Side-chain changes in a minibinder against a 10 kDa chaperonin

A phenylalanine on a loop was the most distinctive residue of the binding site on the target, the 10 kDa chaperonin from Streptomycetaceae. An alanine and a glycine followed it in the chain, and an aspartate and a glutamate formed an acidic patch nearby. The binder was a helical minibinder of 92 residues. All structures and effects on binding described here were computed, and none was measured in a laboratory.

Target sequence: MPDFHPKHDHLIVKPIGGSTPQDPARRKGEVVAVGPGRQLESGKPHPVDVKVGEKILFNSFAGSDIEVEGQAYVELPEDEVLALSAE

Starting binder sequence: SKLPYSLAELIRAFQAQIKLLEELKDKLSPEEVGEEFKKGPNYKIVRAYEAERYGEPLNAFDRKVDEMMSKGLVDGLIEHLQKHLDRLLAAQ

The two are predicted to dock like this:
């Protein structure tokens, strides 16, 4: 597993499966890293609410595609998560 | 690093581009819609917002638009822009 250090409230997601026929603009993925959160006005971080190992739905337009050692990942802000997925 | 656009300018640019897509989607092929969408100053504002948000070069959004239009996903683009607009309106 690559050693990811996403910024702020960003997630690193490994795509699992493709889009569904009902909503072809959506993707599924598994969270493999979470950032430290955003800094509040108090100076303390606001933690990322999503955890490593959770499966999520997100928009295919969202995030930035990255490739490490031939494996595809996506970095996206936490607020691009549309739903948690049981799959 | 902050974009050189006010919140109001961002809101107006997203509203204009969504309206353009809604007008064109029933008249043109998705690929033609994409070409028209990429014209003009409002596209440059939307593209800059996308690049800043995701930490990507400006031309990354050009390529995402091309790819998604090749798949016929005009409504997906509209939904994506609407989510950004909703976030911008909430920040008002």
């Amino acid at each position: 597993m690559p050693d990811f250090h996403p910024k702020h409230d960003h997630l690193i997601v490994k795509p699992i499966g493709g889009s569904t026929p009902q909503d072809p603009a959506r993707r599924k993925g598994e969270v493999v890293a979470v950032g430290p959160g955003r800094q509040l006005e108090s100076g303390k971080p606001h933690p990322v609410d999503v955890k490593v190992g959770e499966k999520i739905l997100f928009n295919s337009f969202a995030g930035s595609d990255i490739e490490v050692e031939g494996q595809a990942y996506v970095e996206l802000p936490e607020d691009e998560v549309l739903a948690l997925s049981a799959e | 690093s902050k974009l050189p656009y006010s919140l109001a300018e961002l809101i107006r640019a997203f509203q204009a581009q969504i309206k353009l897509l809604e007008e064109l989607k029933d008249k043109l092929s998705p690929e033609e819609v994409g070409e028209e969408f990429k014209k003009g100053p409002n596209y440059k504002i939307v593209r800059a917002y996308e690049a800043e948000r995701y930490g990507e070069p400006l031309n990354a959004f050009d390529r995402k638009v091309d790819e998604m239009m090749s798949k016929g996903l005009v409504d997906g683009l509209i939904e994506h822009l609407q989510k950004h607009l909703d976030r911008l309106l909430a920040a008002q």

In the starting model, binder residues M68, L77 and H80 gathered around that phenylalanine, target F61. Binder Y54 lay between the F61 loop and the acidic patch, target D79 and E80, which formed salt bridges with binder R53 and R87. Each variant was compared with the reference, meaning the best design so far, which was initially the starting design.

Y54L+H80L was likely a large setback for predicted binding. In the reference, Y54 on binder helix 3 rested against target A62, G63, P77 and E80 and hydrogen-bonded to E80, while H80 on helix 5 lay against target N59, F61 and A62. With leucine at both positions, the binder could not be placed reliably. Leucine has neither a flat ring nor a polar group, but the effects of the two changes could not be separated.

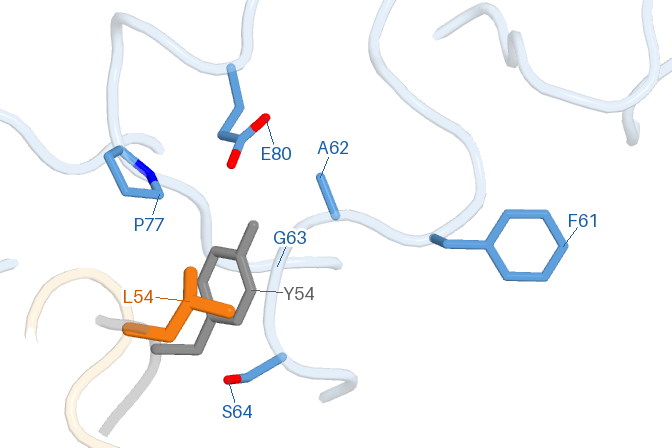
Y54L, with the old side chain in gray, the new one in orange, and target residues including F61, A62, G63, P77 and E80 in blue. Dashes in these pictures mark polar contacts in a single prediction; the discussion ignores those that don't recur across predictions.

Against this target, the E56R variant was predicted to bind about as well as the reference. E56, in a binder loop, had hydrogen-bonded to target S64. The arginine still touched S64 but bonded to the backbone of target F61 and G63, while binder K64 left those partners for the backbone of target S60. One positive side chain had apparently taken over from another, and the change was not kept.

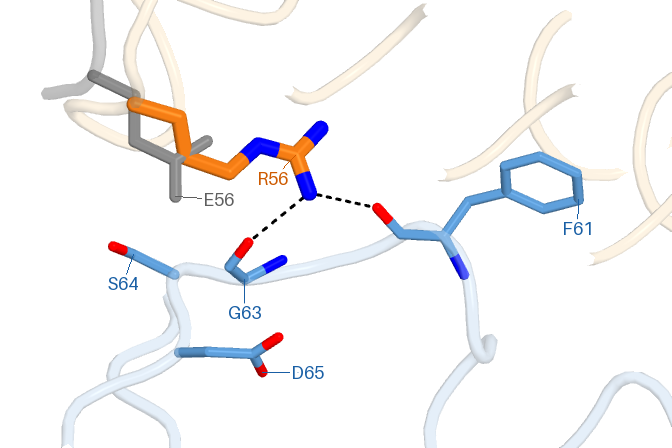
E56R beside target F61, G63, S64 and D65.

On a quick pass, Y54R seemed to hurt predicted binding. The tyrosine's fit against target A62, G63, P77 and E80 gave way to an uncertain placement of the binder. An arginine might look suitable beside acidic E80, but the result suggested that charge could not replace a rigid ring lying on small residues and a proline.

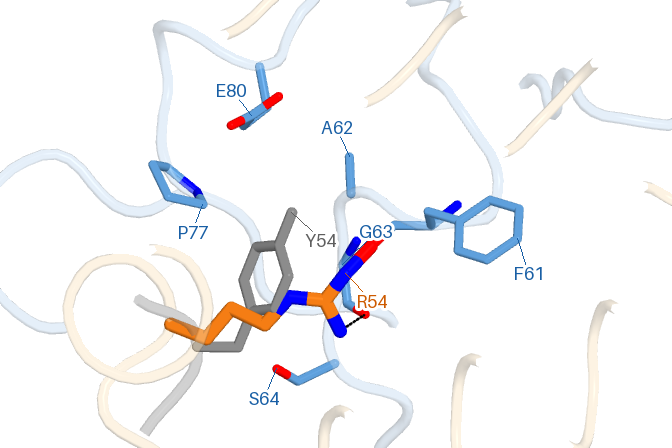
Y54R with target A62, G63, P77 and E80.

Incorporating Y54Q was expected to reduce affinity sharply. Glutamine can donate a hydrogen bond, as the tyrosine did to target E80, but offers much less nonpolar surface. No dependable bound arrangement emerged, so lost packing was only a plausible explanation.

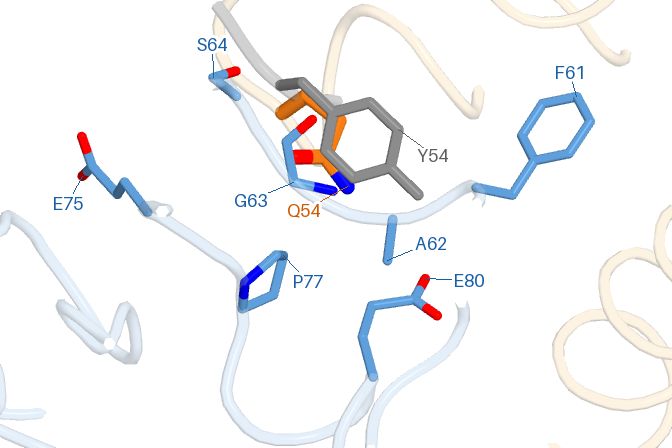
Y54Q among target A62, G63, E75, P77 and E80.

Y54F+E79R was likely a major step backward in modelled binding. Phenylalanine kept the ring at binder position 54 but lacked the hydroxyl that bonded to target E80. On helix 5, binder E79 had formed a salt bridge with target R26 while lying near the like charge of target D23, and arginine reversed both charge relationships. The complex was too uncertain to interpret, and either change could have been responsible.

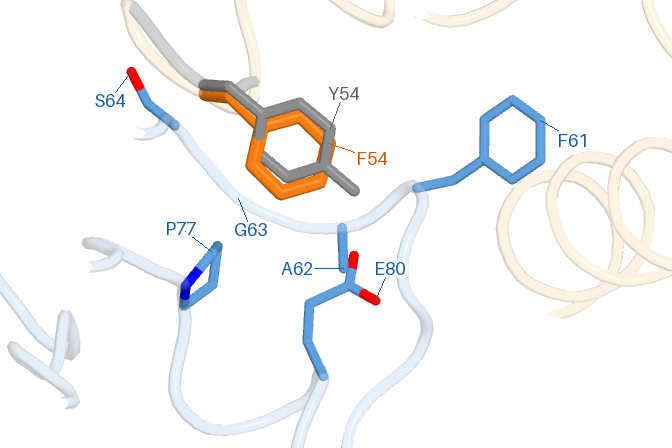
Y54F, with the variant laid onto the earlier design's pose, near target A62, G63, P77 and E80.

The K64M variant was computed to be a far worse binder of the target than the reference. From binder helix 4, K64 had hydrogen-bonded to the backbone of target F61 and G63. Methionine has a similar length but cannot donate such bonds, and the variant had no well-defined position on the target. The loop's backbone oxygens probably needed a polar partner.

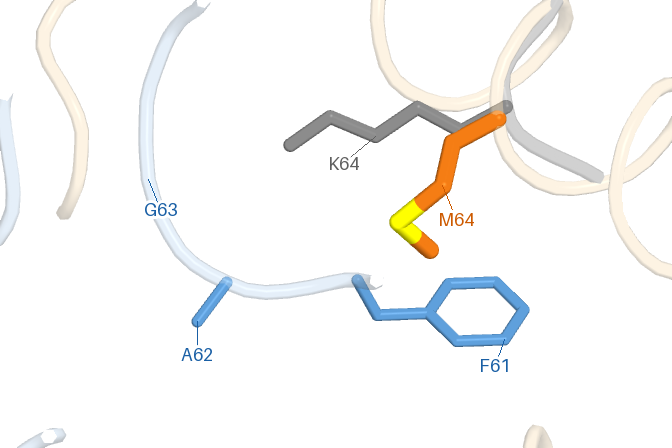
K64M, superimposed on the earlier design's pose, beside target F61, A62 and G63.

At first look, Y54M+L73M seemed to hurt predicted binding badly. Flexible methionines replaced both the tyrosine next to target P77 and E80 and the binder loop leucine that touched target P24. No trustworthy new contacts could be read. Losing the tyrosine was a reasonable suspect given the single changes there, although the share of L73M remained unknown.

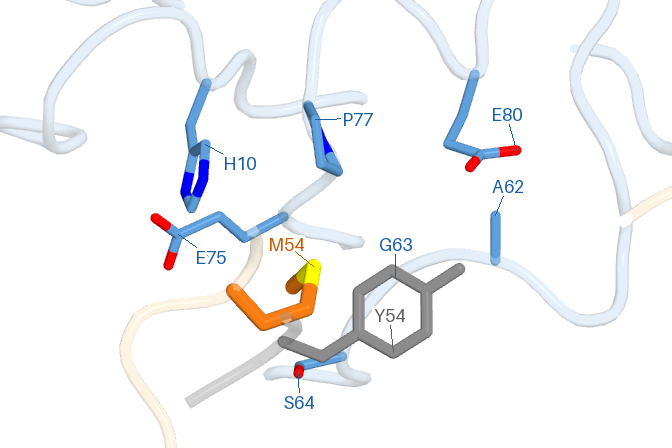
Y54M with target H10, A62, G63, P77 and E80.

Introducing K83R was predicted to boost affinity. The lysine on binder helix 5 had only grazed target L82, whereas the arginine settled against L82 and hydrogen-bonded to the backbone of target D79. Its longer reach and broad, flat guanidinium group probably allowed it to do both at once. K83R was carried forward in the new reference.

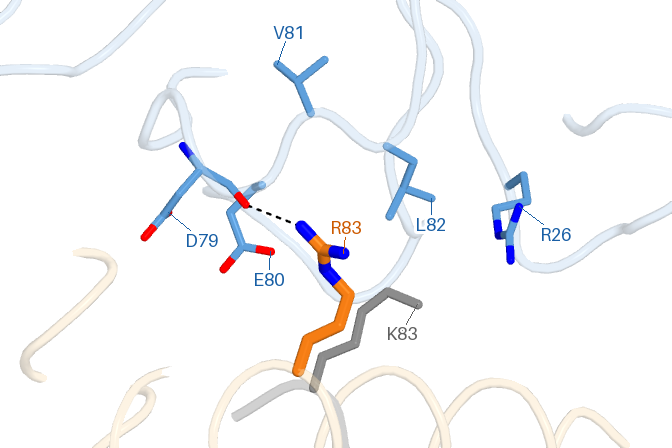
K83R near target R26, D79, E80, V81 and L82.

H84N was likely a setback, according to the prediction. Both histidine and asparagine at this helix 5 position made only glancing contact with target E80. Nearby, however, binder H80 lost its packing against target A62, and binder R87 its packing against target D79. The histidine may have helped to position these neighbours, each about a helical turn away.

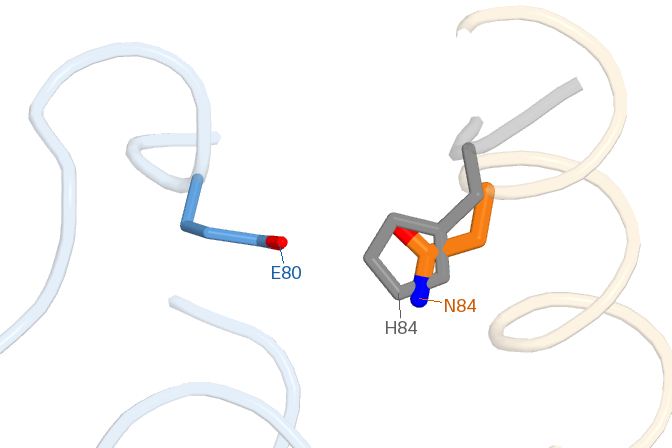
H84N opposite target E80.

Toward the target, the R87D variant was modelled as a much weaker binder than the reference. R87 on binder helix 5 had formed salt bridges with target D79 and E80 and bonded to the backbone of D79. With aspartate there, no convincing complex was obtained. A short, negative side chain presumably gave up those interactions and was repelled by the acidic patch as well.

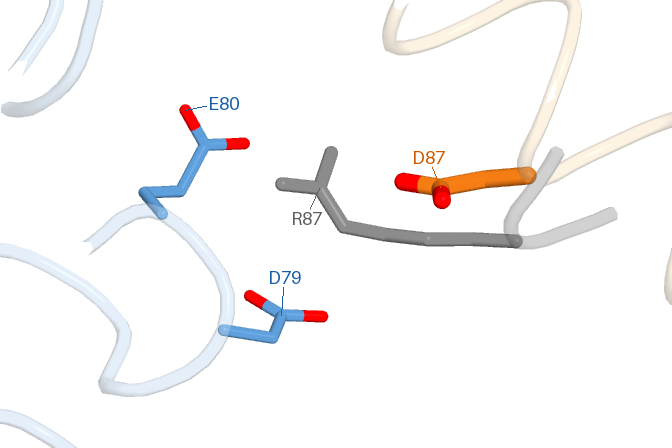
R87D facing target D79 and E80.

A quick reading of L77F suggested no effect on predicted binding. Leucine on binder helix 5 leaned on target F61, and phenylalanine did the same. Pairing aromatic rings brought no evident advantage over the existing hydrophobic contact, so the reference kept its leucine.

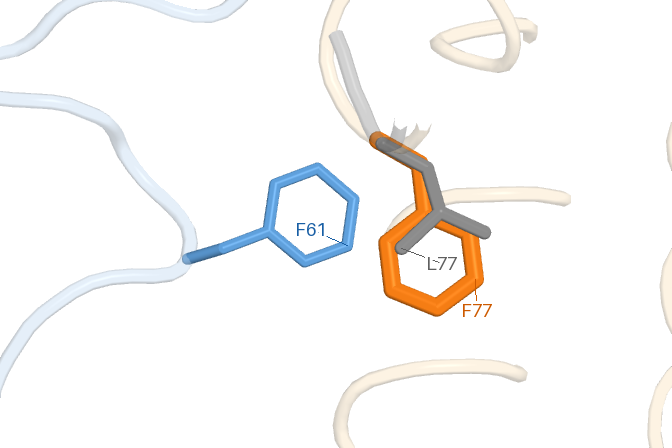
L77F next to target F61.

Incorporating Y54Q, now into the reference carrying K83R, was expected to reduce affinity greatly. The tyrosine had still been seated on target A62, G63, P77 and E80, and glutamine again left the binder's placement unresolved. The added contacts of binder R83 evidently could not compensate.

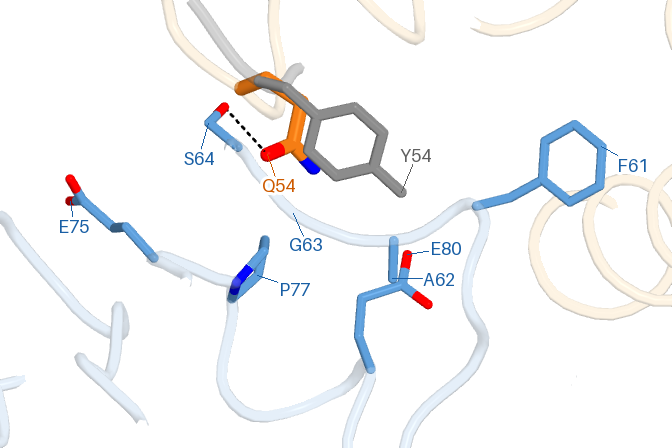
Y54Q shown with target F61, A62, G63, P77 and E80.

E50H+Y54Q was likely a loss for computed binding. Position 50 on binder helix 3 only brushed target F61, before and after. Q54 touched target G63 and P77 and hydrogen-bonded to S64, but lacked the tyrosine's contacts with A62 and E80, and binder K64 lost its bonds to the target loop. New backbone hydrogen bonds, from binder R53 to target H10 and binder G76 to target N59, did not make up the difference. The drop was milder than with Y54Q alone, for reasons that the histidine's own contacts did not explain.

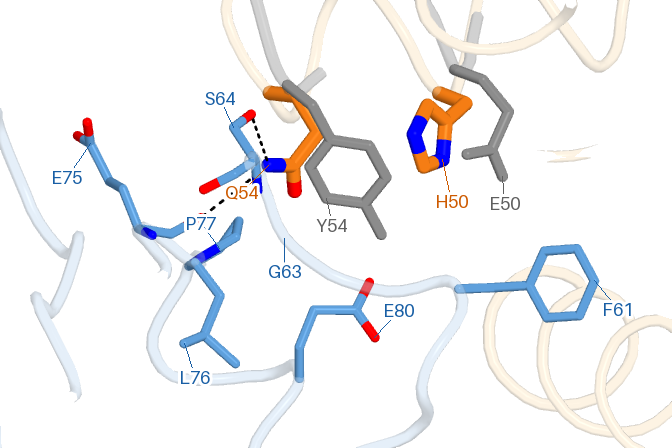
E50H+Y54Q near target F61, G63, S64, P77 and E80.

For this target, the Y43F+L73V variant was predicted to be a better binder than the reference. Position 43 on binder helix 3 had no lasting target contact with either ring, and the loop valine touched target P24 and A25 just as the leucine had. The gains lay elsewhere, as binder K71 met target P24 and binder G76 made a backbone hydrogen bond to target N59. The binder may have seated itself a little differently, though neither change could be credited alone. Both were carried forward.

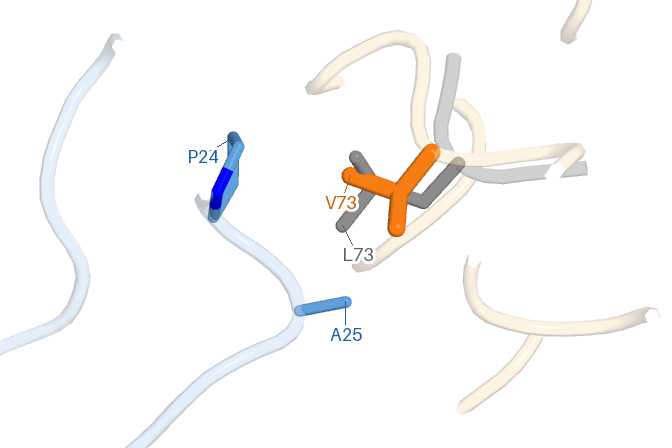
L73V beside target P24 and A25.

In brief, M68V seemed to hurt modelled binding. Valine on binder helix 4 retained the methionine's contact with target F61. Binder K71 gained a hydrogen bond to target S19, while binder R53 came away from target P77. These shifts did not clearly account for the decline, and the change was not kept.

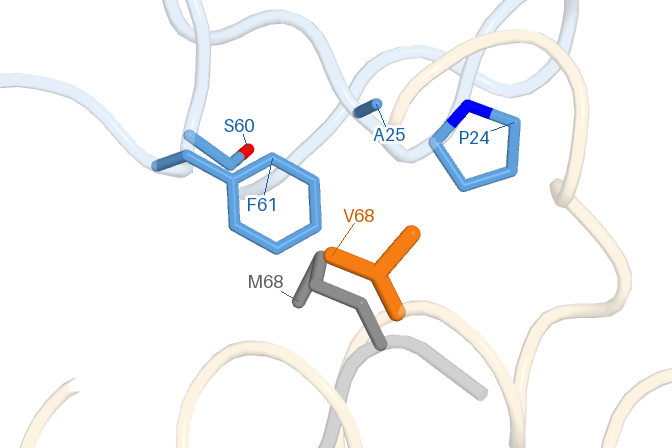
M68V with target P24, A25, S60 and F61.

Adding M68G was expected to raise affinity. Glycine has no side chain and scarcely reached target F61, where the methionine had rested. Binder R87 gained packing against target E80, but binder K64 lost its hydrogen bond and packing with F61, and binder K71 left target P24. The contacts alone did not explain the gain. One inference consistent with the valine result was that removing the side chain relieved crowding, whereas branching close to the backbone worsened it. This variant became the reference.

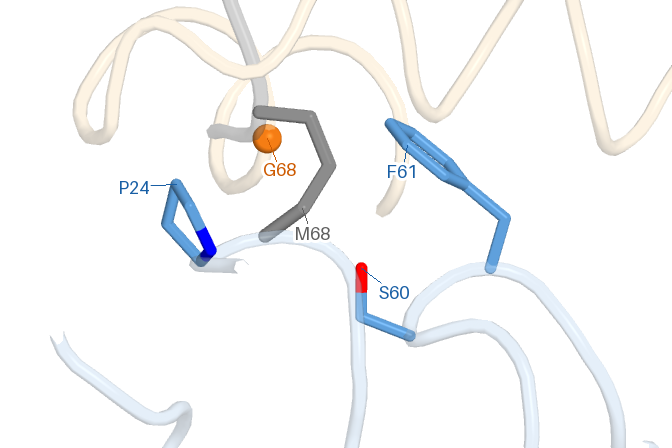
M68G near target P24, S60 and F61.

The best design overall was Y43F+M68G+L73V+K83R, which was predicted to bind far better than the start and had a confidently modelled interface.

Final binder sequence: SKLPYSLAELIRAFQAQIKLLEELKDKLSPEEVGEEFKKGPNFKIVRAYEAERYGEPLNAFDRKVDEGMSKGVVDGLIEHLQRHLDRLLAAQ

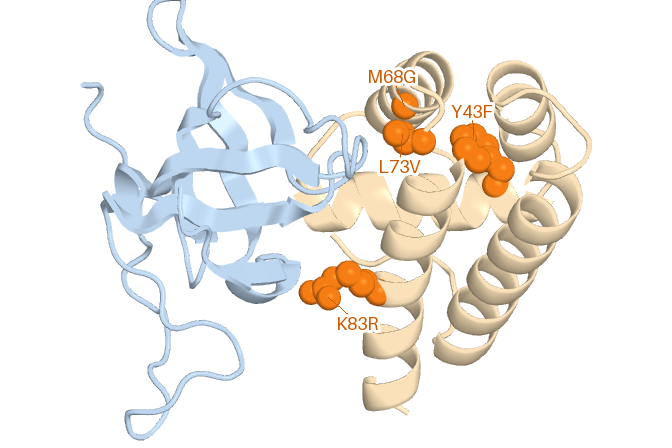
The whole final complex, with the target in pale blue, the binder in pale orange, and side chains that differ from the start as orange spheres.

Taken together, the predictions favored tyrosine at binder position 54, lying across target A62, G63 and P77 and bonding to E80. They favored positive side chains around target D79 and E80, supplied by binder R53, R83 and R87, and a hydrogen-bond donor such as binder K64 for the backbone at target G63. Target F61 was covered by binder V73, L77 and H80, with leucine and phenylalanine serving about equally at 77. Binder E79 paired with target R26, although neither E79 nor H80 was changed alone. Glycine was preferred at binder position 68, histidine at 84, and F43 with V73 as a pair. The changes to avoid, by these predictions, were replacing Y54, removing the donor at 64, turning an acidic residue at 87 toward the acidic patch, and placing valine at 68 or asparagine at 84.